# An antibody Fv against a phage tail assembly protein

The starting design is an antibody Fv modelled against a phage tail assembly protein from Negativicutes. All structures and effects described here are a model's predictions, plausible but not confirmed by measurement.

Target: MKEKENELVNAEIVDQENILHLTTPLPNGQTEIYFDFAKLNGYALLACMSQAKKKDKLMTVPALSMEYQAMVAAAAAKMKYDDILNLSGPDFMAACLKAQNFLLPKEP

Starting design: VH: QVQLVQSGAEVKKPGASVKVSCKAFGYTLTFSLVHWVRQAPGQGLEWVGWILFSEGITRYAQKFQGRVTMTRDTSISTAYMELSRLRSDDTAVYYCARARLRGYPRFPSWGQGTMVTVSS VL: DIQMTQSPSSVSASVGDRVTIACQASQYIFFFLNWYQQRPGKAPQLLIYAAITLASGVPSRFSGSGSGTDFTLTINSLQPEDFATYYCQQLNNSGSTFGGGTKLEIK

Predicted starting complex, target first:
């Protein structure tokens, strides 16, 4: 079963769930970000949630909160939250989506 | 092959309530937010709220807080929206729309709409 | 509370024309912007999501651009089936706001 949505924003990323190929390199010249989501345990996720609630006070479903997604992405990449926020718009969105996909069940 | 089928048109008096249903065919709503959007005659689209189908958690637009209730029945893949204390300016077509939980948020699937007319 | 301002509210055009529709958010929304087409008496249909990504089955004459607060839908070489109303939408987990719509009419 194939889905033909998710073309341009996710075309290069769909094949590698843990690697983001940046459209704009980081200041240090790095062209990829690796997200080690499997290394995040419950303490890490709860710490991210605590920080995200300060920025998204109406959070009801954490996995759908962009602030929480960005915190989880930052933790998985061993980057600061502000470093994720400083990504280009497309790269920031892709990072948040990778975190969202990690936090939510895969459809059968 | 995704299809959302809504209940039929309703005519209501001011002060009454209406409950609109939205049933999914060809897939499960378990991994979905079901959104409700309304459109008054000749007007634009207005978001009412969403329900997380698996958990029943809801979020409503401020305008509808206190008057709208969204529920679901997982056994029949059906979402519901109930609007109470109806007024004439609630006359609209009410749509359900599905957004997947994963990926960019968007509404690729919409119900056919349910006309709710509120008149004396 | 995010406001979406869509312009123009209506436009008259001929088959073959190029049409541009603008949508402006009251605050920064990144790329959380979608475009829908609605034909009279029908439910809206998704055209573009994430500001620039064509939905499945949408003709390549449709394109989206922009980020942040200023977004554009462009229709190249207008076809008879394109005469409809177009809506932009901001959508995140907190909620959604639609633009006021742009009615595209045949000249």
């Amino acid at each position: 079963m194939k889905e033909k949505e998710n073309e341009l924003v996710n075309a290069e990323i769909v094949d590698q769930e843990n690697i983001l190929h940046l459209t704009t390199p980081l200041p240090n010249g790095q062209t990829e970000i690796y997200f080690d989501f499997a290394k995040l345990n419950g303490y890490a996720l709860l710490a991210c949630m605590s920080q995200a609630k300060k920025k998204d006070k109406l959070m009801t479903v954490p996995a759908l909160s962009m602030e929480y997604q960005a915190m989880v992405a930052a933790a998985a990449a061993k980057m600061k939250y502000d470093d994720i926020l400083n990504l280009s718009g497309p790269d920031f969105m892709a990072a948040c989506l990778k975190a969202q996909n990690f936090l939510l069940p895969k459809e059968p | 092959q995704v299809q959302l089928v809504q209940s039929g048109a309703e005519v209501k008096k001011p002060g009454a309530s209406v409950k609109v249903s939205c049933k999914a065919f060809g897939y499960t709503l378990t991994f979905s937010l079901v959104h409700w959007v309304r459109q008054a005659p000749g007007q634009g689209l207005e978001w009412v709220g969403w329900i997380l189908f698996s958990e029943g958690i809801t979020r409503y637009a401020q305008k509808f807080q206190g008057r709208v209730t969204m529920t679901r029945d997982t056994s029949i893949s059906t979402a519901y929206m109930e609007l109470s204390r109806l007024r004439s300016d609630d006359t609209a077509v009410y749509y359900c729309a599905r957004a997947r939980l994963r990926g960019y948020p968007r509404f690729p699937s919409w119900g056919q709409g349910t006309m709710v007319t509120v008149s004396s | 509370d995010i406001q979406m301002t869509q312009s123009p509210s209506s436009v008259s055009a001929s088959v073959g024309d190029r049409v541009t529709i603008a949508c402006q958010a009251s605050q920064y929304i990144f790329f959380f912007l979608n475009w829908y087409q609605q034909r009279p008496g029908k439910a809206p249909q998704l055209l573009i999501y994430a500001a620039i990504t064509l939905a499945s089955g949408v003709p390549s004459r449709f394109s989206g651009s922009g980020s942040g607060t200023d977004f554009t839908l462009t229709i190249n070489s207008l076809q008879p089936e394109d005469f409809a109303t177009y809506y932009c939408q901001q959508l995140n987990n907190s909620g959604s706001t639609f633009g006021g719509g742009t009615k595209l009419e045949i000249k």

Antibody residues are marked HC (heavy chain) or LC (light chain) and numbered sequentially along each chain. Residues without a chain label belong to the target.

The Fv covers three neighbouring areas. At the target's C-terminal tail, HC F31 lies against P105, E107 and P108, HC R100 forms a salt bridge with E107, and HC R102 hydrogen bonds to nearby N101. Along the preceding helix, LC F30, LC F31, LC F32 and HC Y104 cover a largely nonpolar surface around M93. In the third area, HC L52 and HC I57 meet V61, HC L33 and LC N93 meet L64, and HC R59 hydrogen bonds to T60 and the L58 backbone.

Each design is compared with its parent, the best design up to that point.

## HC L52M, HC R100Y and HC R102N

With methionine in CDR-H2 and both arginines made neutral, the design ranks worse than its parent. The model cannot place it reliably, so only the old contacts offer clues. Tyrosine cannot reproduce the salt bridge to E107, and asparagine lacks arginine's reach along N101, L104 and K106. The change beside V61 may also contribute.

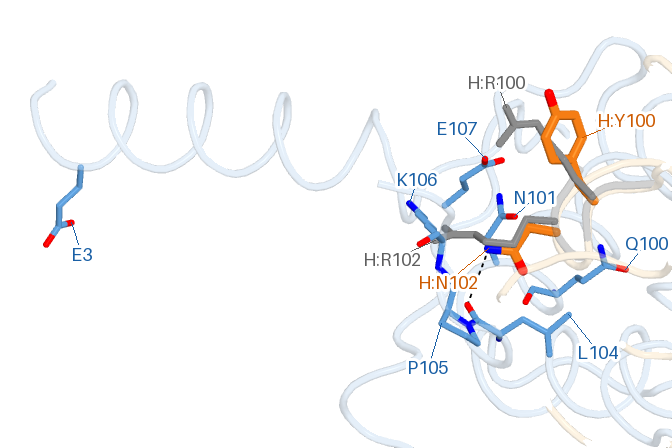
HC R102N and HC R100Y near target N101, K106 and E107, with old side chains gray, new ones orange and target residues blue. Here and below, any dashes link polar atoms that lie close in one sampled model; some don't hold up in repeat predictions, and the text doesn't count them.

## HC F31I and LC Y49L

Exchanging these two rings for aliphatic side chains is predicted to be harmful. HC F31 rests on the tail prolines in the parent, while the framework residue LC Y49 makes no lasting target contact. No dependable pose emerges, and the cause remains open.

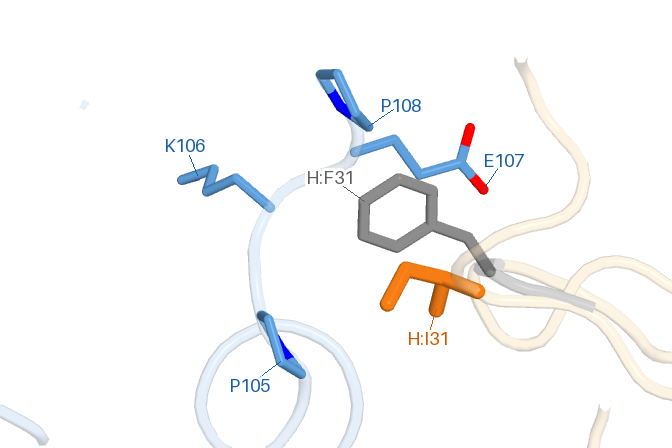
HC F31I beside target P105, E107 and P108.

## HC F31L and HC G103H

Leucine at HC 31 with histidine at HC 103 is expected to reduce affinity. The parent's glycine hydrogen bonds to Q100 through its backbone. A side chain there could crowd the helix or reshape CDR-H3, although the new complex is too uncertain to show this.

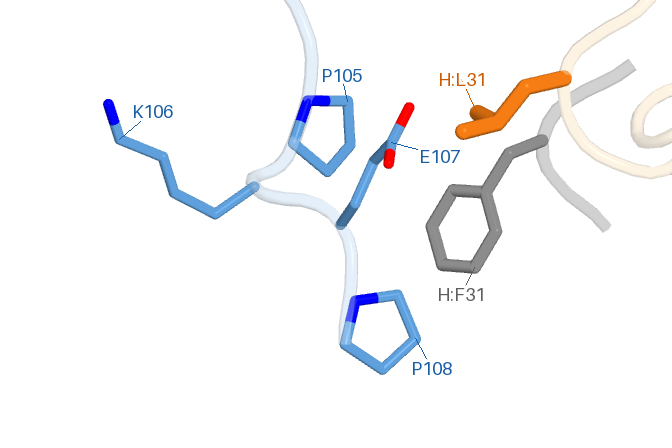
HC F31L with target residues P105 to P108.

## HC L33I, LC F30H and LC F31Y

This combination is less likely to bind, by the model, which finds no clear placement for it. In the parent, HC L33 touches L64, LC F30 sits among M66, F92 and M93, and LC F31 covers G89 and P90. More polar rings may suit that surface poorly, but the three effects cannot be separated.

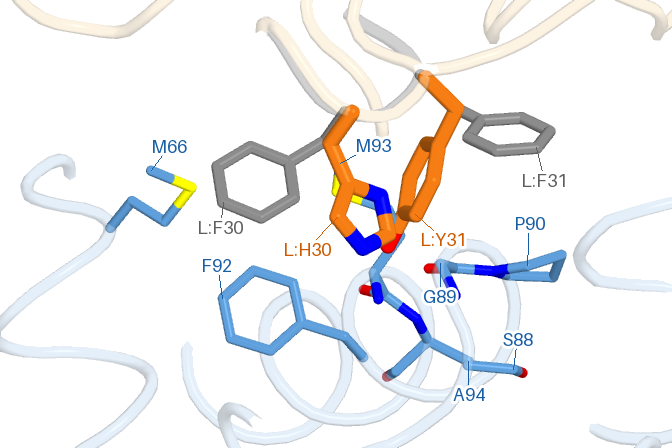
LC F30H and LC F31Y, laid onto the parent's pose, near target M66, G89, P90, F92 and M93.

## HC R59E and LC F30W

A charge reversal at HC 59 with a larger ring at LC 30 is predicted to be damaging. Glutamate cannot donate hydrogen bonds as arginine does at L58 and T60, and tryptophan may fit awkwardly beside M66 and F92. Without a trustworthy pose, both explanations are inferences.

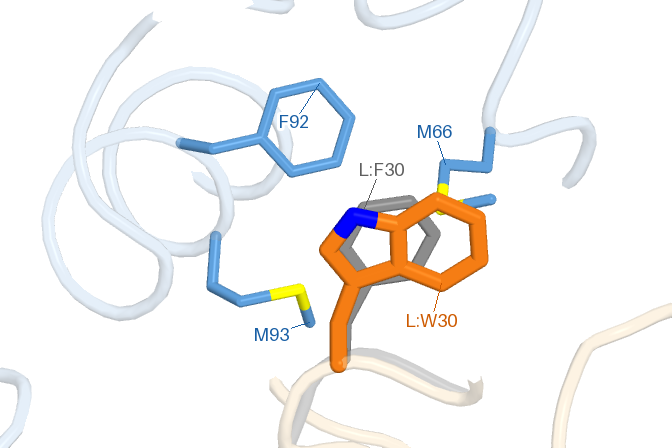
LC F30W, superposed on the parent's pose, beside target M66, F92 and M93.

## HC F31N, LC F30V and LC I52Y

Together, these changes are predicted to be tolerated, ranking about level with the parent, which is kept. HC N31 touches E107 but leaves the prolines, LC V30 moves from the methionine patch to G89, and LC Y52 finds no steady partner. New contacts may compensate: HC R102 bonds to the P105 backbone, and LC F31 reaches M93. Neither replaced phenylalanine appears indispensable here.

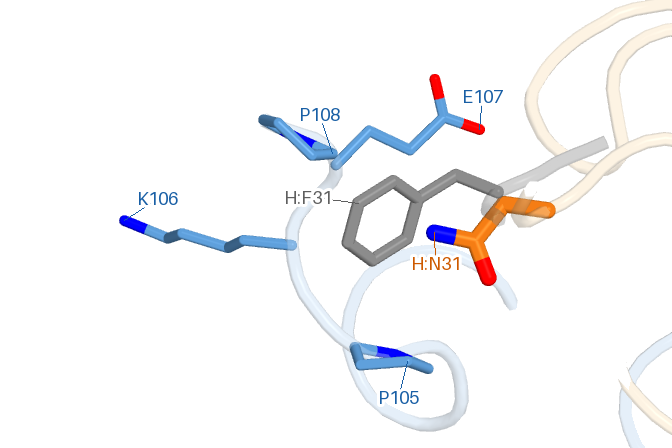
HC F31N alongside target P105, E107 and P108.

## HC Y104W and HC R106Y

This pair of CDR-H3 changes is predicted to be harmless but brings no gain, so it is not carried forward. Despite its larger ring, HC W104 keeps M93 and loses L97. Neither residue at HC 106 engages the target steadily, and the backbone bond from HC L101 to Q100 disappears.

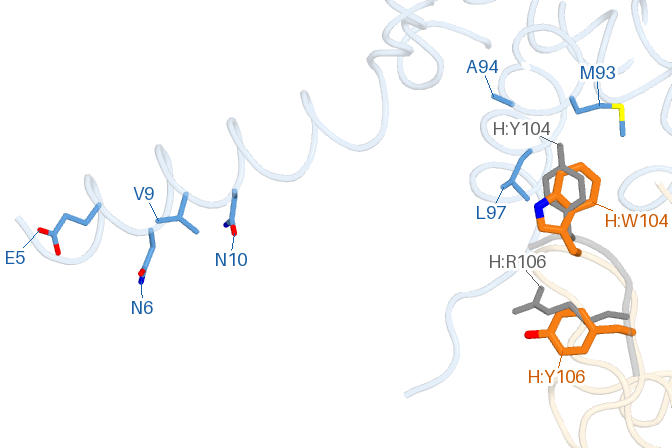
HC Y104W and HC R106Y with target residues including V9, M93 and L97.

## HC R98K, HC R102Y and LC T53I

The design carrying these three changes ranks worse, and its binding geometry is unresolved. In the parent, HC R98 only grazes E107, as LC T53 does L8 and V9. HC R102 is much more involved, so trading its flexible, charged side chain for a rigid ring is a plausible cause.

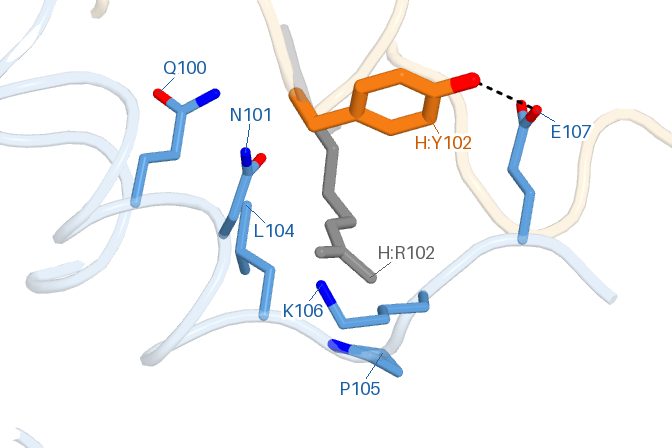
HC R102Y near target N101, L104 and K106.

## HC R100N and LC S94Y

Asparagine at HC 100 with tyrosine at LC 94 is expected to enhance affinity, and this design becomes the parent. Where serine makes no steady contact, LC Y94 reaches the loop residue D56, lying against it and forming a hydrogen bond. HC N100 gives up the E107 salt bridge, while HC R102 gains a bond to the P105 backbone. The new hold on D56 probably outweighs the losses near the tail, though neither change is tested alone.

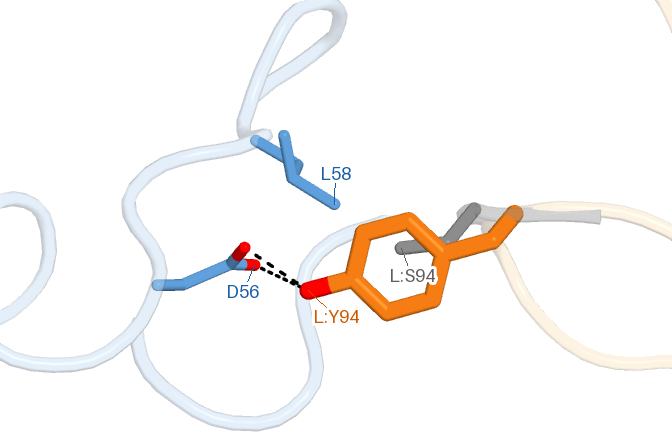
LC S94Y beside target D56 and L58.

## HC F31H, HC R102G and LC F30E

These changes are predicted to be severely damaging, and they leave no credible pose. Glycine removes the HC R102 side chain, which in the parent bonds to the backbone of N101, L104 and P105. Glutamate brings a charge to the nonpolar patch of M66, F92 and M93. Either could be costly, and the role of histidine near P108 is unclear.

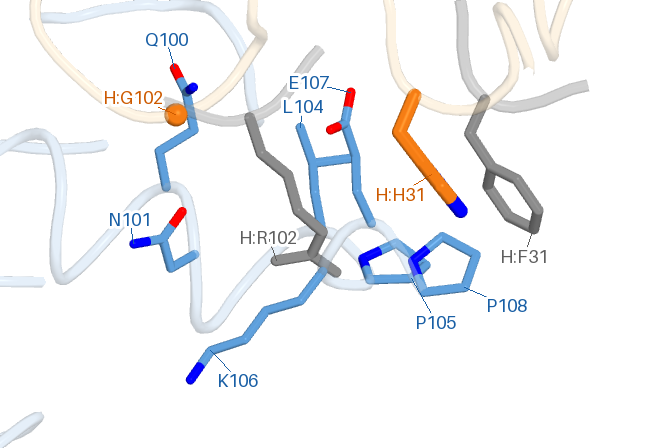
HC R102G and HC F31H with target N101 and L104 to P108.

## HC L101F, HC G103T and LC F30L

With two larger CDR-H3 residues and leucine at LC 30, the design ranks far worse and cannot be placed with confidence. In the parent, HC L101 touches L64 and HC G103 bonds to Q100, so added bulk may prevent the loop's close approach. Altered packing around M93 at LC 30 could add to the cost.

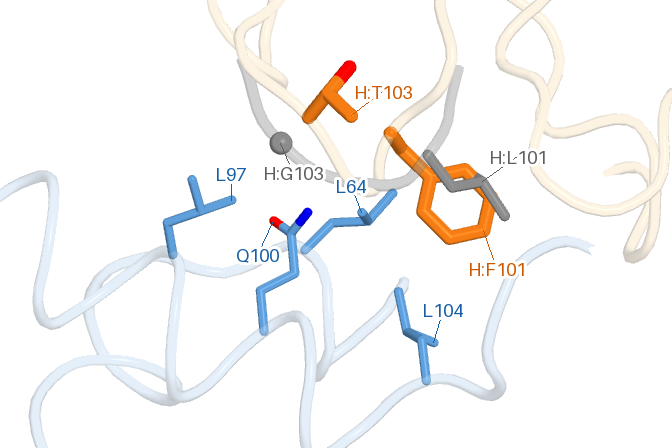
HC L101F and HC G103T among target L64, L97, Q100 and L104.

## HC F31Y, HC N100R and LC N93E

This set is predicted to be advantageous, and all three changes pass into the new parent. HC Y31 covers P105 as well as E107 and P108. The restored HC R100 only brushes E107, while HC R98 now forms a salt bridge with it.

LC E93 lies along L64 and S65 and hydrogen bonds to the backbone of M66, where asparagine bonds to that of L64. A carboxylate is a good acceptor for a backbone NH, which may offset the like charge of nearby D56. The credit belongs to the set as a whole.

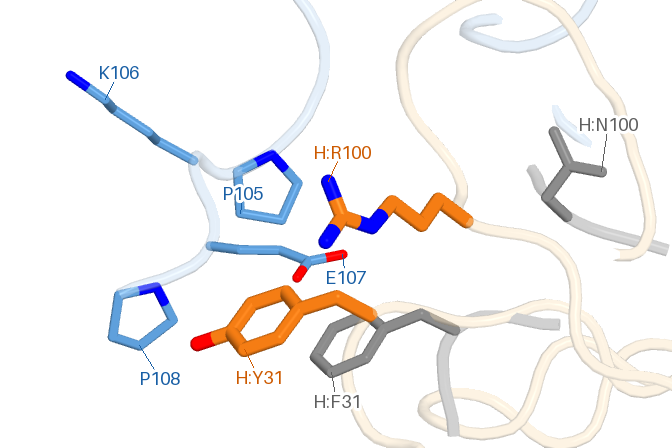
HC F31Y and HC N100R beside target P105, E107 and P108.

## HC L33I and LC F32L

Isoleucine at HC 33 with leucine at LC 32 is more likely to bind, by the model, and both are carried forward. HC I33 keeps the contact with L64, while LC L32 keeps M93 and lets go of M66. Elsewhere, HC L101 shifts from L104 to P105, and HC R102 trades a bond to N101 for bonds to the L104 and P105 backbone. The local contacts do not explain the gain, which may reflect a small resettling of the interface.

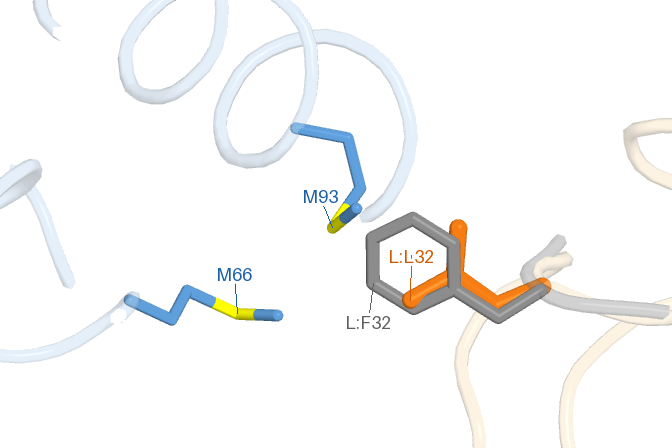
LC F32L next to target M66 and M93.

## HC L52I and LC Y94P

This pair is expected to reduce affinity sharply. HC I52 still meets V61, although HC I57 loses it. LC P94 retains the contact with L58 but has neither tyrosine's reach nor its hydroxyl, and the interaction with D56 vanishes. That loss seems the likelier cause, and proline may also constrain CDR-L3.

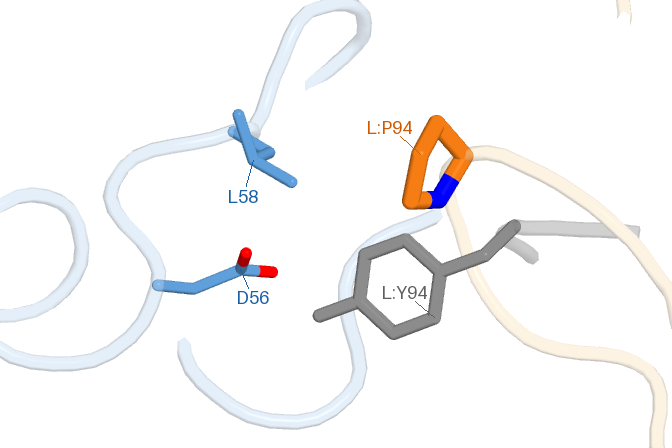
LC Y94P with target D56 and L58.

## HC R59V and LC E93M

Making both charged residues nonpolar is predicted to be harmful. HC V59 scarcely reaches T60 and loses arginine's hydrogen bonds. LC M93 still lies on L64 and S65 but lacks the bond to M66, and HC I33 slips off L64. Removing a like charge near D56 apparently does not repay these losses.

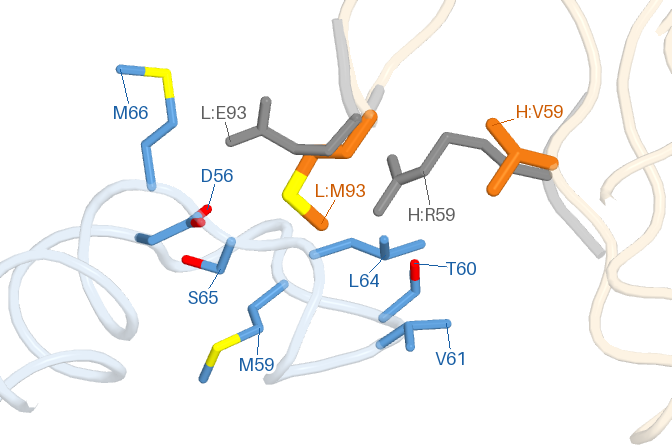
LC E93M and HC R59V near target D56, T60, L64, S65 and M66.

## HC Y31N and LC Y94L

Replacing both tyrosines makes the design much less likely to bind, by the model. HC N31 holds only E107, LC L94 holds only L58, and the HC R98 salt bridge is lost. Since asparagine at HC 31 is tolerated in an earlier combination, suspicion falls mainly on the missing D56 interaction.

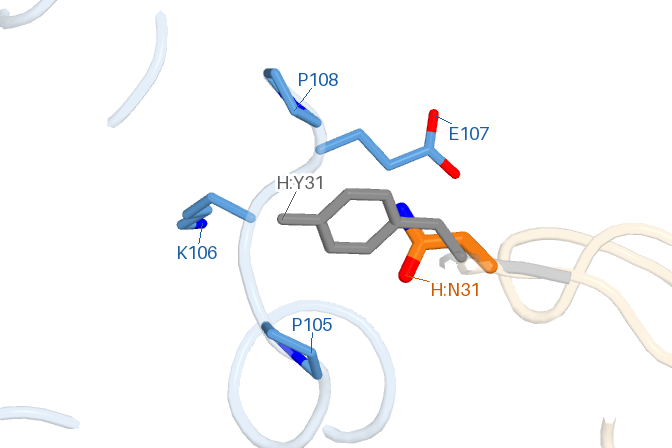
HC Y31N beside target P105, E107 and P108.

## HC I33V, HC R102E and LC Y94V

These three changes rank far worse than the parent and yield no reliable complex. Glutamate at HC 102 cannot donate hydrogen bonds to the tail's backbone carbonyls and may be repelled by E107. Valine at LC 94 cannot bond to D56, and at HC 33 it offers L64 less surface.

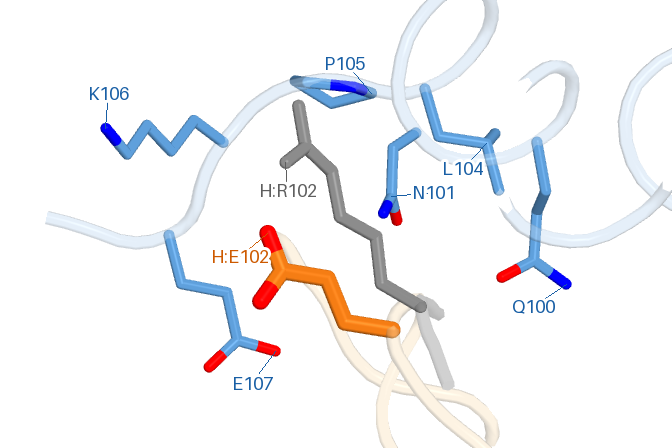
HC R102E, overlaid on the parent's pose, near target N101, L104, P105 and E107.

## HC R98G, HC G103S and LC L32Q

The combination is predicted to be very harmful. HC G98 forfeits the salt bridge to E107, and HC S103 skims the helix without glycine's backbone bond to Q100. LC Q32 still touches M93, though with a more polar side chain. HC Y31, HC L101 and HC R102 all lose P105, suggesting a wider loosening around the tail.

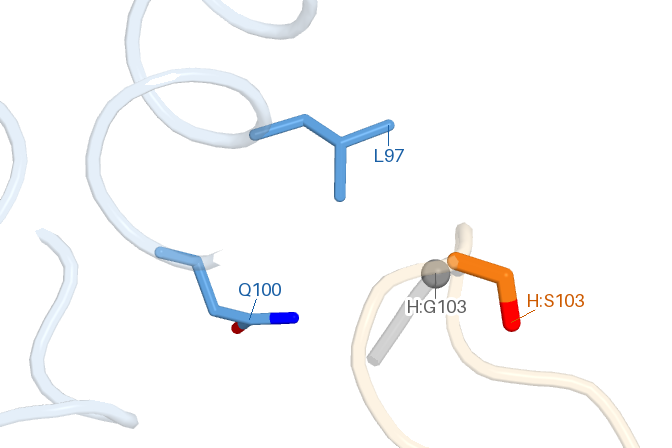
HC G103S beside target L97 and Q100.

## The resulting design

The best design combines HC F31Y, HC L33I, LC F32L, LC N93E and LC S94Y. It ranks far better than the start, and its interface is modelled with confidence. In that final model, both HC R98 and HC R100 form salt bridges with E107.

Final design: VH: QVQLVQSGAEVKKPGASVKVSCKAFGYTLTYSIVHWVRQAPGQGLEWVGWILFSEGITRYAQKFQGRVTMTRDTSISTAYMELSRLRSDDTAVYYCARARLRGYPRFPSWGQGTMVTVSS VL: DIQMTQSPSSVSASVGDRVTIACQASQYIFFLLNWYQQRPGKAPQLLIYAAITLASGVPSRFSGSGSGTDFTLTINSLQPEDFATYYCQQLNEYGSTFGGGTKLEIK

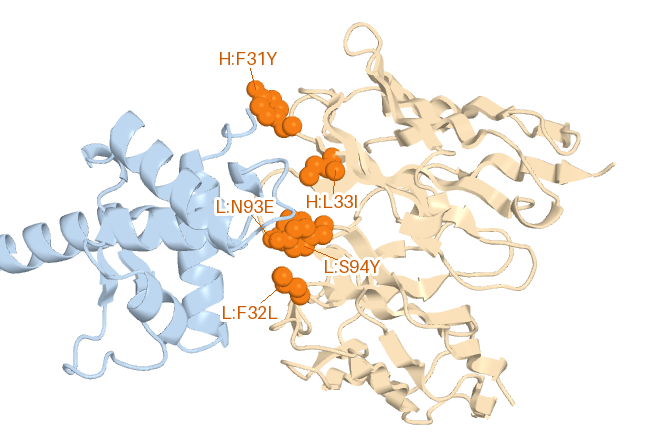
The whole final complex, with the target pale blue, the Fv pale orange and side chains that differ from the start as orange spheres.

## What this target wants from a binder

Because the changes come in groups, preferences at single positions are inferred. At the tail, the predictions favor arginine at HC 102 to bond with the target backbone, arginines at HC 98 and HC 100 facing E107, and tyrosine at HC 31 over the prolines. Of these, HC 31 and HC 100 show some latitude.

Along the helix, they favor glycine at HC 103 beside Q100, and hydrophobic cover around M93 from LC F30, LC F31, LC L32 and HC Y104. Larger rings bring no evident benefit here.

From D56 to M66, they favor aliphatic residues at HC 33, HC 52 and HC 57 against L64 and V61, flanked by hydrogen bonds from HC R59, LC E93 and especially LC Y94.

The predictions argue against any side chain at HC 103, replacement of HC R102, a charge on the methionine patch, and nonpolar substitutes that keep the packing but give up the hydrogen bonds to D56 or the target backbone.